Target, a gamma-glutamylcyclotransferase family protein from Aliamphritea (possibly one domain of it): MSTNIFVYGVLQYDELVQQLTGNTFQKVSAELLNHQRLTLHMEGWSDLGVVIPSPDSLVQGTILLEVDDAALAVLDDFEEADTGLYMRKLAIIRLENGQEAQVSVYAGTQKAREHLDGEWDEQAFVSKHYATYKDEIIPKFLKERALRLAEQSDAEE

Starting design, an 89-residue minibinder: MTEEEAFDALIEILGDSEALVDLITAALEQAKTSAEKQEVWDIFWRAFERIAEEEGPEYSGEEKFQVEMDRISTASWDRYEERKRAREQ

A model of the two together, with the target as the first chain:
């Protein structure tokens, strides 16, 4: 089983996806239709990009092709690390050849909308926050996830 | 399909995935533009969020619920595409 995922923020970076899932995926450029990408201002998760519906707006990004179930579980857990922030939904994208398709996307929930202000500034994220995600946030997330999964396995015995 | 109709359908026909697939497929078939198709998904997704807020813990944020809705959403799109291809030859 595999899923195609449109990514537009932290998951755009192969280094971070490799760190989270142990793999990289083939990528195709695409536009997310009828959405806009705003900046999240929330303690612990500041300066993330979040898409929300916006008629006639476009978000540039890429599709991660054929993300396997194991990788998807890690990405779902990562996107849900601050509960209620993102929800994975289906969305219509447009490929470079003009063809429309349906893919999964992590989109902002109503809870996240309360913390959104201004268009997302990718360069600011990279200069200010990328190293913290790579060196601190993702490693901590993975360690805590591994502990949680070990506890679940013990409880199911 | 309105947001209230989607909410009522989700509450009433959870556990009957074929009924949900038929509902969503029909809505996608009525949509004529990419914006209208996106609205179908956005209405369905907002109904999900509303269930989490209004119906309490037994519905909200459950991993099993998300997995089931992924299956239903995928099946609906596949059925829509299959019928579209059959109509266009």
């Amino acid at each position: 089983m595999s899923t195609n995922i449109f990514v537009y923020g932290v998951l755009q970076y192969d280094e971070l996806v490799q760190q989270l899932t142990g793999n990289t995926f083939q990528k195709v450029s695409a536009e997310l239709l009828n959405h806009q990408r705003l900046t999240l201002h929330m303690e612990g998760w500041s300066d993330l990009g979040v898409v929300i519906p916006s008629p006639d707006s476009l978000v540039q990004g890429t599709i991660l092709l054929e993300v396997d179930d194991a990788a998807l579980a890690v990405l779902d857990d990562f996107e849900e690390a601050d509960t209620g922030l993102y929800m994975r939904k289906l969305a219509i994208i447009r490929l470079e050849n003009g063809q429309e398709a349906q893919v999964s996307v992590y989109a902002g929930t109503q809870k996240a909308r309360e913390h959104l202000d201004g268009e997302w500034d990718e360069q600011a994220f990279v200069s200010k926050h990328y190293a913290t995600y790579k060196d601190e946030i993702i490693p901590k997330f993975l360690k805590e996830r591994a502990l949680r999964l070990a506890e679940q396995s013990d409880a199911e015995e | 399909m309105t947001e209230e109709e989607a909410f009522d359908a989700l509450i009433e026909i959870l556990g009957d995935s074929e009924a949900l697939v038929d509902l969503i497929t029909a809505a996608l078939e009525q949509a004529k533009t990419s914006a209208e198709k996106q609205e179908v998904w956005d209405i369905f997704w907002r109904a999900f969020e509303r269930i989490a807020e209004e119906e309490g813990p037994e519905y909200s944020g459950e991993e099993k619920f998300q997995v089931e809705m992924d299956r239903i959403s995928t099946a609906s799109w596949d059925r829509y595409e299959e019928r579209k291809r059959a109509r266009e030859q």

The site lies mostly on the target's strands, around Met87 to Ile92, Glu100 to Gln102 and His35. The binder meets it with helix 3 (including Lys37, Gln38, Trp41, Asp42, Trp45 and Phe48) and helix 4 (including Asp70, Ser73 and Trp77). All structures and outcomes here come from computer predictions of the interface, not from measurements. Each design is built on and compared with the best so far, called the reference.

## Design 1: p.Gln38Leu

The p.Gln38Leu variant's predicted affinity for the target decreases. In helix 3, Gln38 rests against target His35 and Ala91 and hydrogen-bonds to the backbone of Ile92. Leucine has no amide to make that bond, a plausible cause, though the variant cannot be placed reliably enough to check.

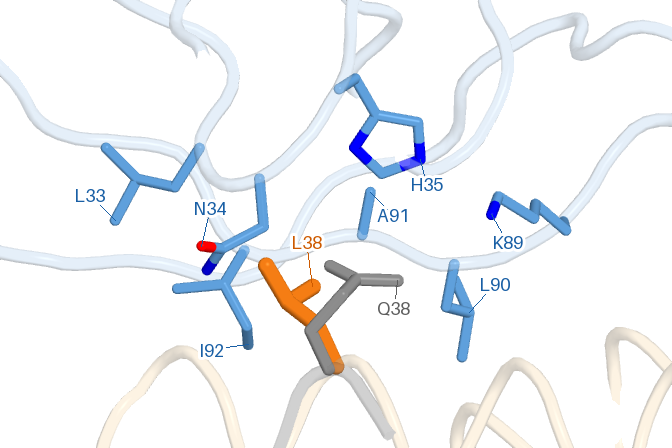
Substitution p.Gln38Leu overlaid on the earlier pose near target His35, Ala91 and Ile92, with the old side chain gray, the new one orange and target residues blue. Each close-up shows one of several predicted models, with close polar atoms joined by dashes; some don't hold up in repeat predictions, and the text doesn't count them.

## Design 2: p.Ser73Gly and p.Asp78Arg

Under p.Ser73Gly and p.Asp78Arg, predicted affinity goes up sharply, making this the new reference. Both sit in helix 4. Ser73 lies against target Leu90, which Gly73 only grazes, and position 78 has no lasting contact either way. Binder Gln66 now reaches target Arg88. Removing a side chain may let the helix settle closer, but neither substitution is tested alone.

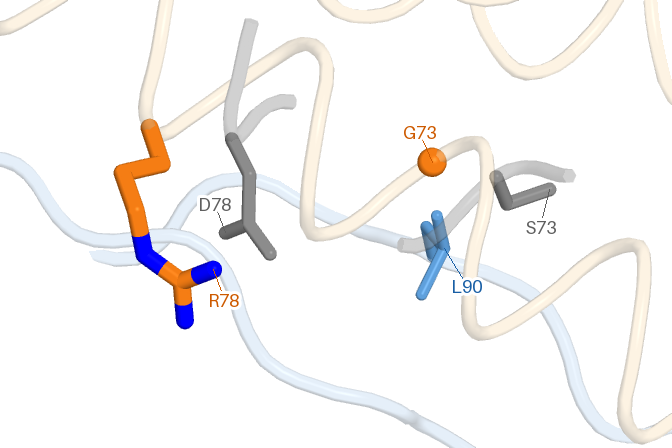
Substitutions p.Ser73Gly and p.Asp78Arg, with target Leu90.

## Design 3: p.Trp77Ser

With p.Trp77Ser on the binder, computed affinity falls far below the reference. Trp77, in helix 4, covers target Ile92, Ala101 and Gln102. Serine is presumably too small and polar to replace that broad ring, and the variant has no dependable pose.

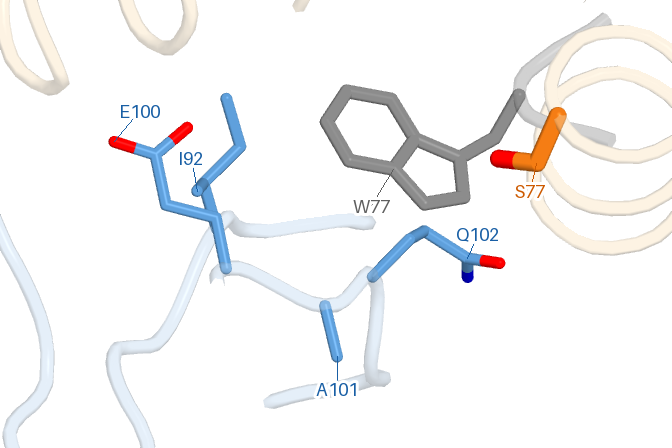
Substitution p.Trp77Ser overlaid on the earlier pose, with target Ile92, Ala101 and Gln102.

## Design 4: p.Asp42Ser

Think of p.Asp42Ser as a major downgrade to predicted binding. Asp42, in helix 3, forms a salt bridge with target Lys89, whereas neutral Ser42 merely brushes Lys89 and Pro53. Binder Gln38 also loses a hydrogen bond to the target's Leu90 backbone, so the charge pair may help hold its neighbours in place.

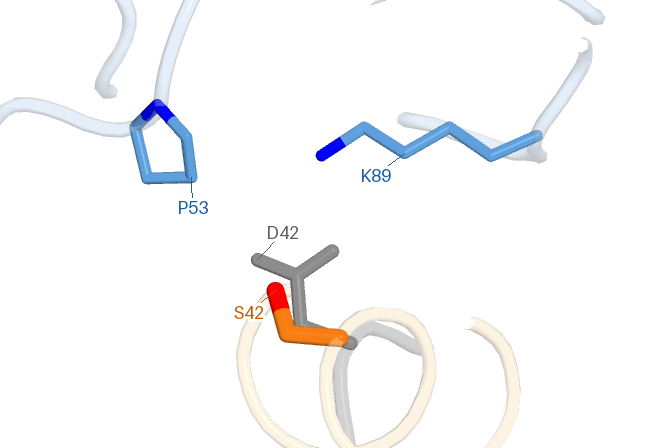
Substitution p.Asp42Ser, with target Pro53 and Lys89.

## Design 5: p.Trp77Phe

The p.Trp77Phe variant's predicted affinity decreases steeply. Phenylalanine keeps the contact with target Gln102 but lets go of Ile92 and Ala101, and binder Ser34 loses its hydrogen bond to target Asn34. Being aromatic is apparently not enough: this patch seems to need the reach of tryptophan's fused rings.

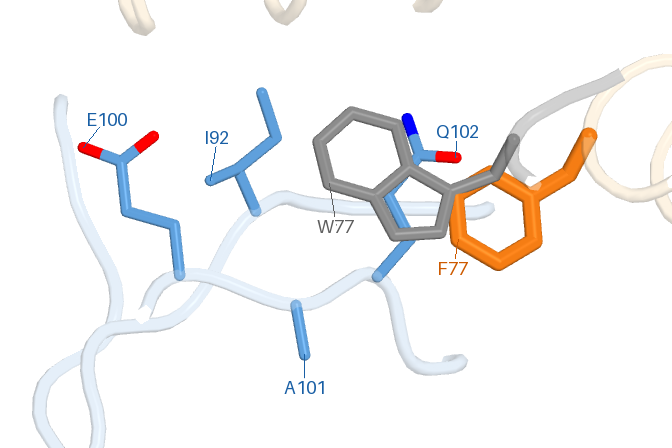
Substitution p.Trp77Phe, with target Ile92, Ala101 and Gln102.

## Design 6: p.Lys64Ala and p.Ile72Val

Under p.Lys64Ala and p.Ile72Val, modelled affinity goes up, and the pair joins the reference. Neither helix 4 position holds a target contact before or after. Elsewhere, binder Lys37 gains a salt bridge with target Glu100 and binder Trp41 a hydrogen bond to target Gln102, although binder Glu62 comes near the like-charged target Glu80. A shift in how the helices sit could explain the gain, which cannot be assigned to either substitution.

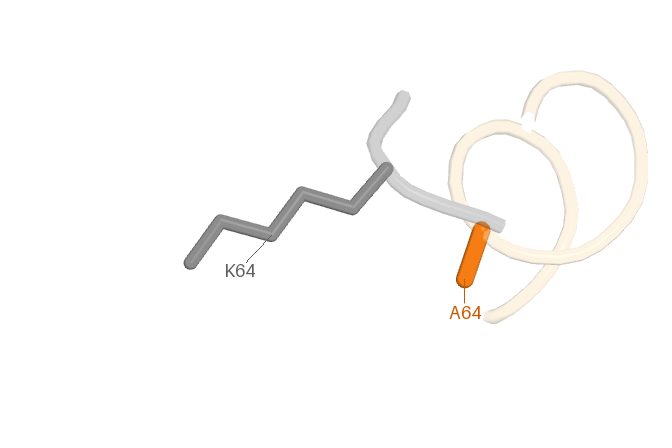
Substitution p.Lys64Ala, with no target residue close enough to draw.

## Design 7: p.Glu55Leu

With p.Glu55Leu on the binder, predicted affinity decreases relative to the reference. Neither residue at this helix 3 position engages the target. Binder Trp41 picks up packing on target Ile92 but loses its bond to Gln102. The salt bridge from binder Lys37 to target Glu100 also goes, as does binder Phe65's contact with target Met87. The effect looks indirect, and the contacts don't reveal its route.

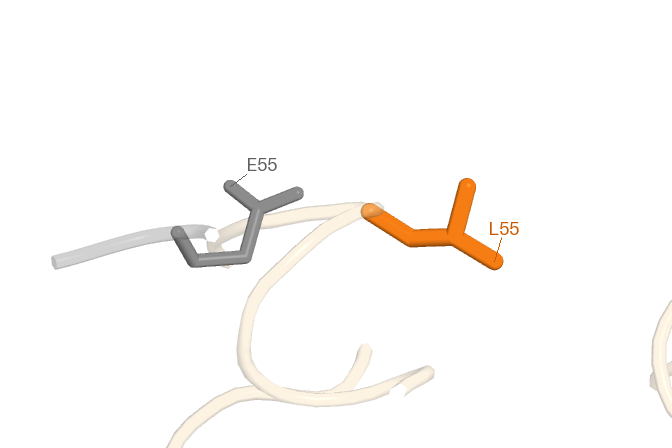
Substitution p.Glu55Leu, with the old binder overlaid on the new pose and no target residue within drawing range.

## Design 8: p.Ile13Gly

Think of p.Ile13Gly as an upgrade to predicted binding, and it is carried forward. Position 13 lies in a binder loop and makes no stable target contact as either residue. Glycine allows backbone angles that isoleucine disfavours, which might suit the loop, but the contacts don't explain the gain.

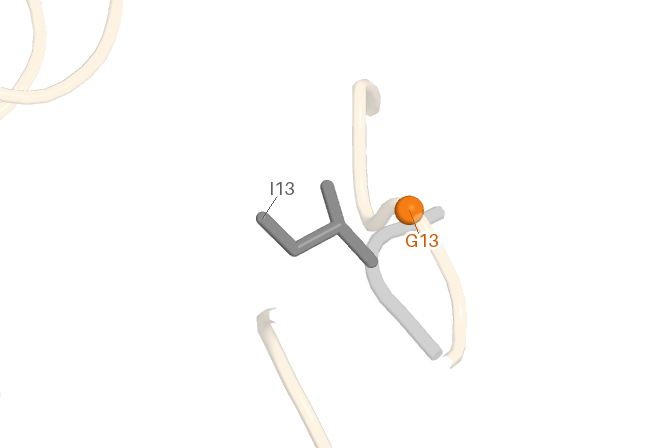
Substitution p.Ile13Gly, with no target residue near enough to show.

## Design 9: p.Gly73Gln

The p.Gly73Gln variant's computed affinity drops heavily. In the current reference, Gly73 hydrogen-bonds through its backbone to target Gln102. Gln73 trades that for packing against target Leu90, and binder Glu49 gains contact with target Met87. However, binder Lys37 loses target Glu100, and binder Trp45 loses both its packing and its hydrogen bond at target Arg88. A side chain here probably props helix 4 away from the strands, which also fits the earlier gain when serine was removed.

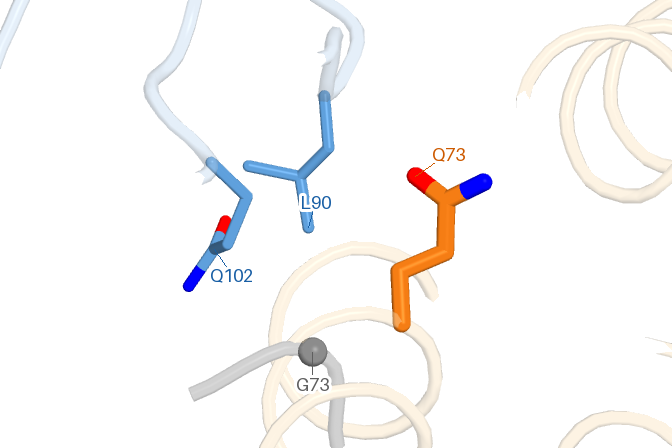
Substitution p.Gly73Gln, with target Leu90 and Gln102.

## Design 10: p.Lys37Ala and p.Glu81Gln

Under p.Lys37Ala and p.Glu81Gln, predicted affinity goes down a long way. Lys37, in helix 3, lies along target Ile92 and pairs with Glu100, and alanine does neither. The binder adopts a different pose, in which helix 4 position 81, formerly just skimming target Glu100, hydrogen-bonds to target Asp56. Losing the lysine is the likelier cause, though it is not isolated.

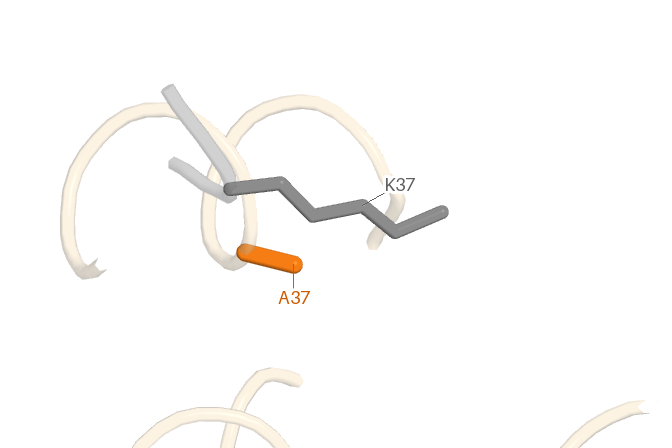
Substitution p.Lys37Ala, with the old binder overlaid on the new pose and no target residue close enough to draw.

## Design 11: p.Ala35Met and p.Trp77His

With p.Ala35Met and p.Trp77His on the binder, expected affinity is far below the reference. The pose changes here too. In helix 3, Ala35's light touch on target Asn34 disappears with methionine. His77 leaves the target's Ile92, Ala101 and Gln102 patch and only brushes Asp56 and Arg94. Given the serine and phenylalanine results, the missing tryptophan is the main suspect.

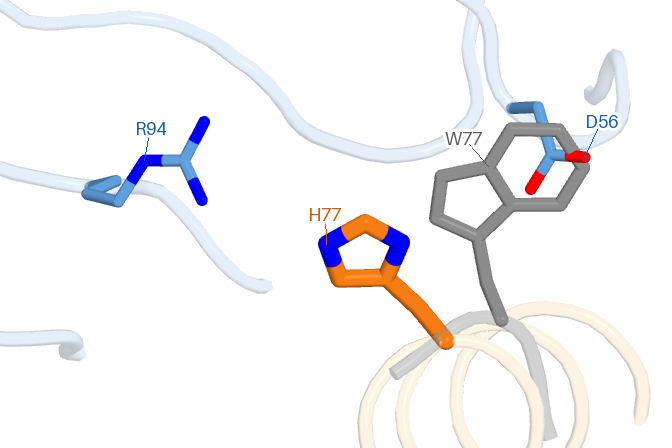
Substitution p.Trp77His, with the old binder overlaid on the new pose, beside target Asp56 and Arg94.

## Design 12: p.Ala35Met and p.Phe48Tyr

Think of p.Ala35Met with p.Phe48Tyr as neutral for predicted binding, so the reference stays. Met35 now rests on target Asn34 and Pro55, and Tyr48, further along helix 3, sits on target Met87 just as phenylalanine does. The added contact brings no net benefit. Methionine being tolerated here further implicates p.Trp77His in the previous design.

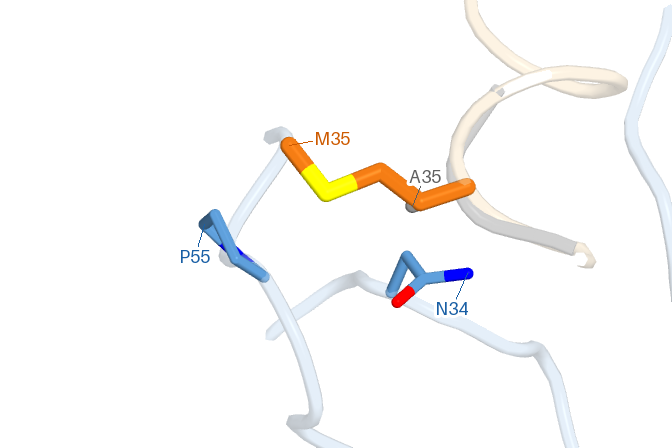
Substitution p.Ala35Met, with target Asn34 and Pro55.

## Design 13: p.Ala35Arg

The p.Ala35Arg variant's predicted affinity decreases. Arginine reaches target Asn34 and Pro55 as methionine does, but the binder's helix 3 tryptophans rearrange. Trp41 gains target Ile92 and loses its bond to Gln102. Trp45 gains target Gly108 and Thr109 while giving up its packing and backbone bond at Arg88. The long, charged side chain may nudge the helix out of position.

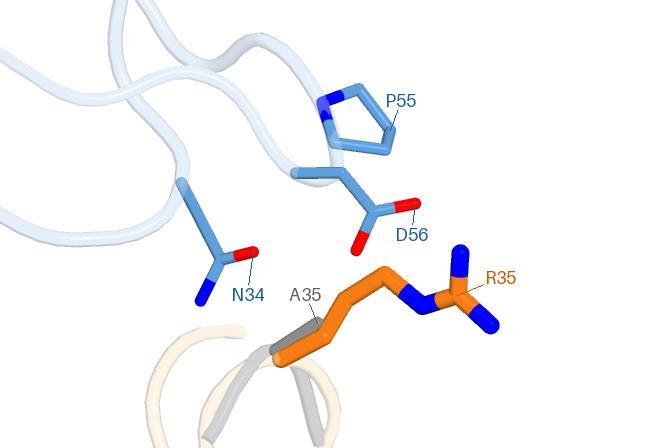
Substitution p.Ala35Arg, with target Asn34, Pro55 and Asp56.

## Design 14: p.Glu49Leu and p.Glu62Asp

Under p.Glu49Leu and p.Glu62Asp, modelled affinity goes down. In helix 3, Glu49 hardly touches target Gln110, while Leu49 settles on target Met87. In helix 4, the shorter Asp62 escapes the like charge of target Glu80 but also loses Met87, as does binder Phe65. Binder Trp45 slides from target Arg88 and Leu90 toward Ala107, and binder Trp41 gains target Ile92. Helix 4's hold on Met87 may be worth more than relief from the repulsion, though the two substitutions cannot be separated.

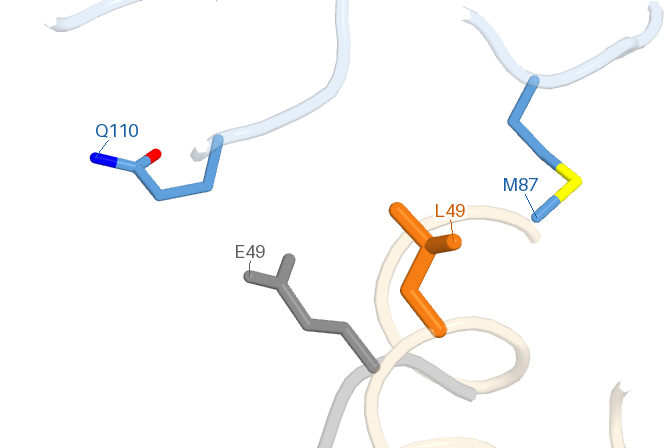
Substitution p.Glu49Leu, with target Met87 and Gln110.

## Design 15: p.Ala35Gly and p.Met69Leu

With p.Ala35Gly and p.Met69Leu on the binder, predicted affinity decreases relative to the reference. Position 35 still grazes target Asn34, and position 69, in helix 4, still grazes target Leu90. Binder Trp45, however, shifts toward target Ala107, losing its packing on Arg88 and Leu90 and its bond to the Arg88 backbone. Glycine could loosen helix 3, or branched leucine could alter the packing between helices.

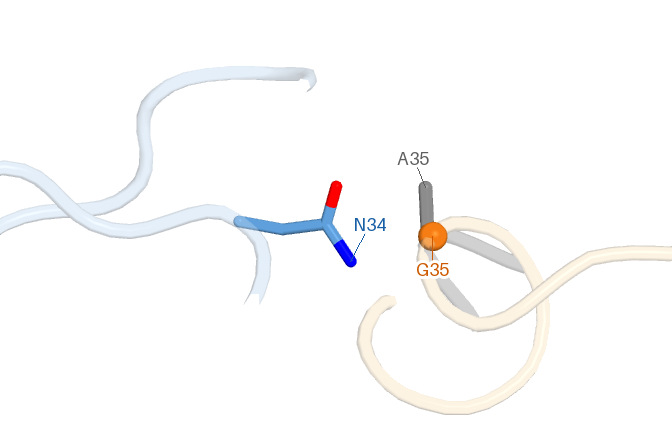
Substitution p.Ala35Gly, with target Asn34.

## Design 16: p.Glu49Gln

Think of p.Glu49Gln as a neutral change to predicted binding, leaving the reference as it is. Gln49 swaps a faint contact with target Gln110 for packing on Met87, so the negative charge seems dispensable. Binder Trp45 again trades packing on target Arg88 and Leu90 for Ala107, but keeps its hydrogen bond. That packing shift alone is therefore unlikely to explain the previous two declines.

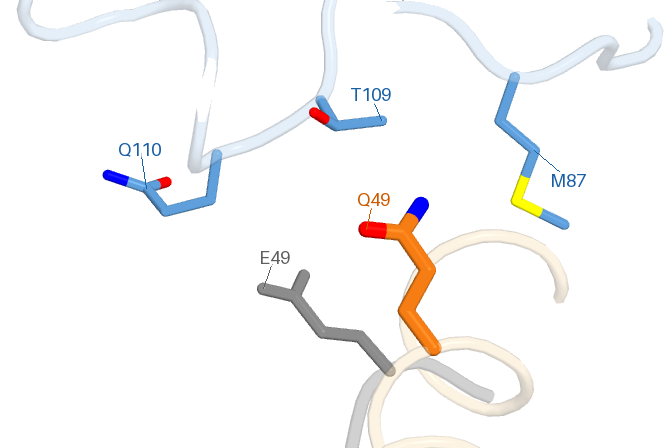
Substitution p.Glu49Gln, with target Met87, Thr109 and Gln110.

## What the predictions favor

The best overall is design 8, carrying p.Ile13Gly, p.Lys64Ala, p.Ile72Val, p.Ser73Gly and p.Asp78Arg. It has a confidently modelled interface and is predicted to bind far better than the start.

Final sequence: MTEEEAFDALIEGLGDSEALVDLITAALEQAKTSAEKQEVWDIFWRAFERIAEEEGPEYSGEEAFQVEMDRVGTASWRRYEERKRAREQ

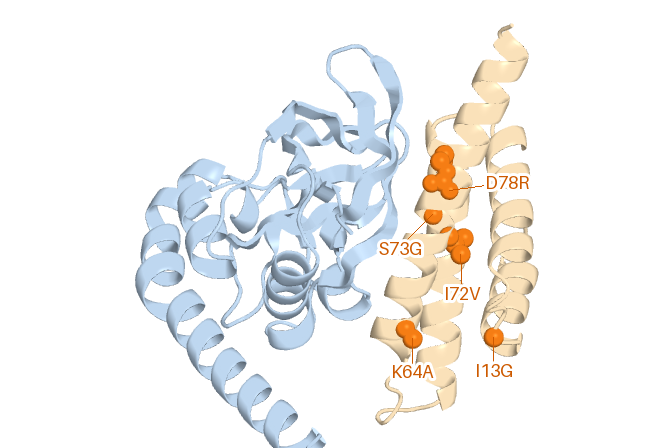
The whole final complex, with the target pale blue, the binder pale orange and side chains that differ from the start as orange spheres.

On binder helix 4, the predictions favor tryptophan at 77 to span target Ile92, Ala101 and Gln102, and glycine at 73, whose backbone bonds to Gln102. On helix 3, they favor an acid at 42 for target Lys89, an amide at 38 for the Leu90 and Ile92 backbone, and probably lysine at 37 for Glu100.

Binder Trp41 and Trp45 combine packing with hydrogen bonds to target Gln102 and the Arg88 backbone, respectively, while binder Asp70 pairs with target Arg88 and binder Gln66 bonds to its backbone. None of these is substituted, so their importance is inferred from contacts. Target Met87 is covered by binder Phe48, Glu62 and Phe65, and tyrosine appears acceptable at 48.

The predictions argue against shrinking binder Trp77, adding bulk at 73, stripping the polar groups from 38 or 42, or placing arginine at 35. Extra contact at 35 or 49 brings no predicted gain, and positions away from the target, such as 13 and 55, can move predicted affinity in either direction.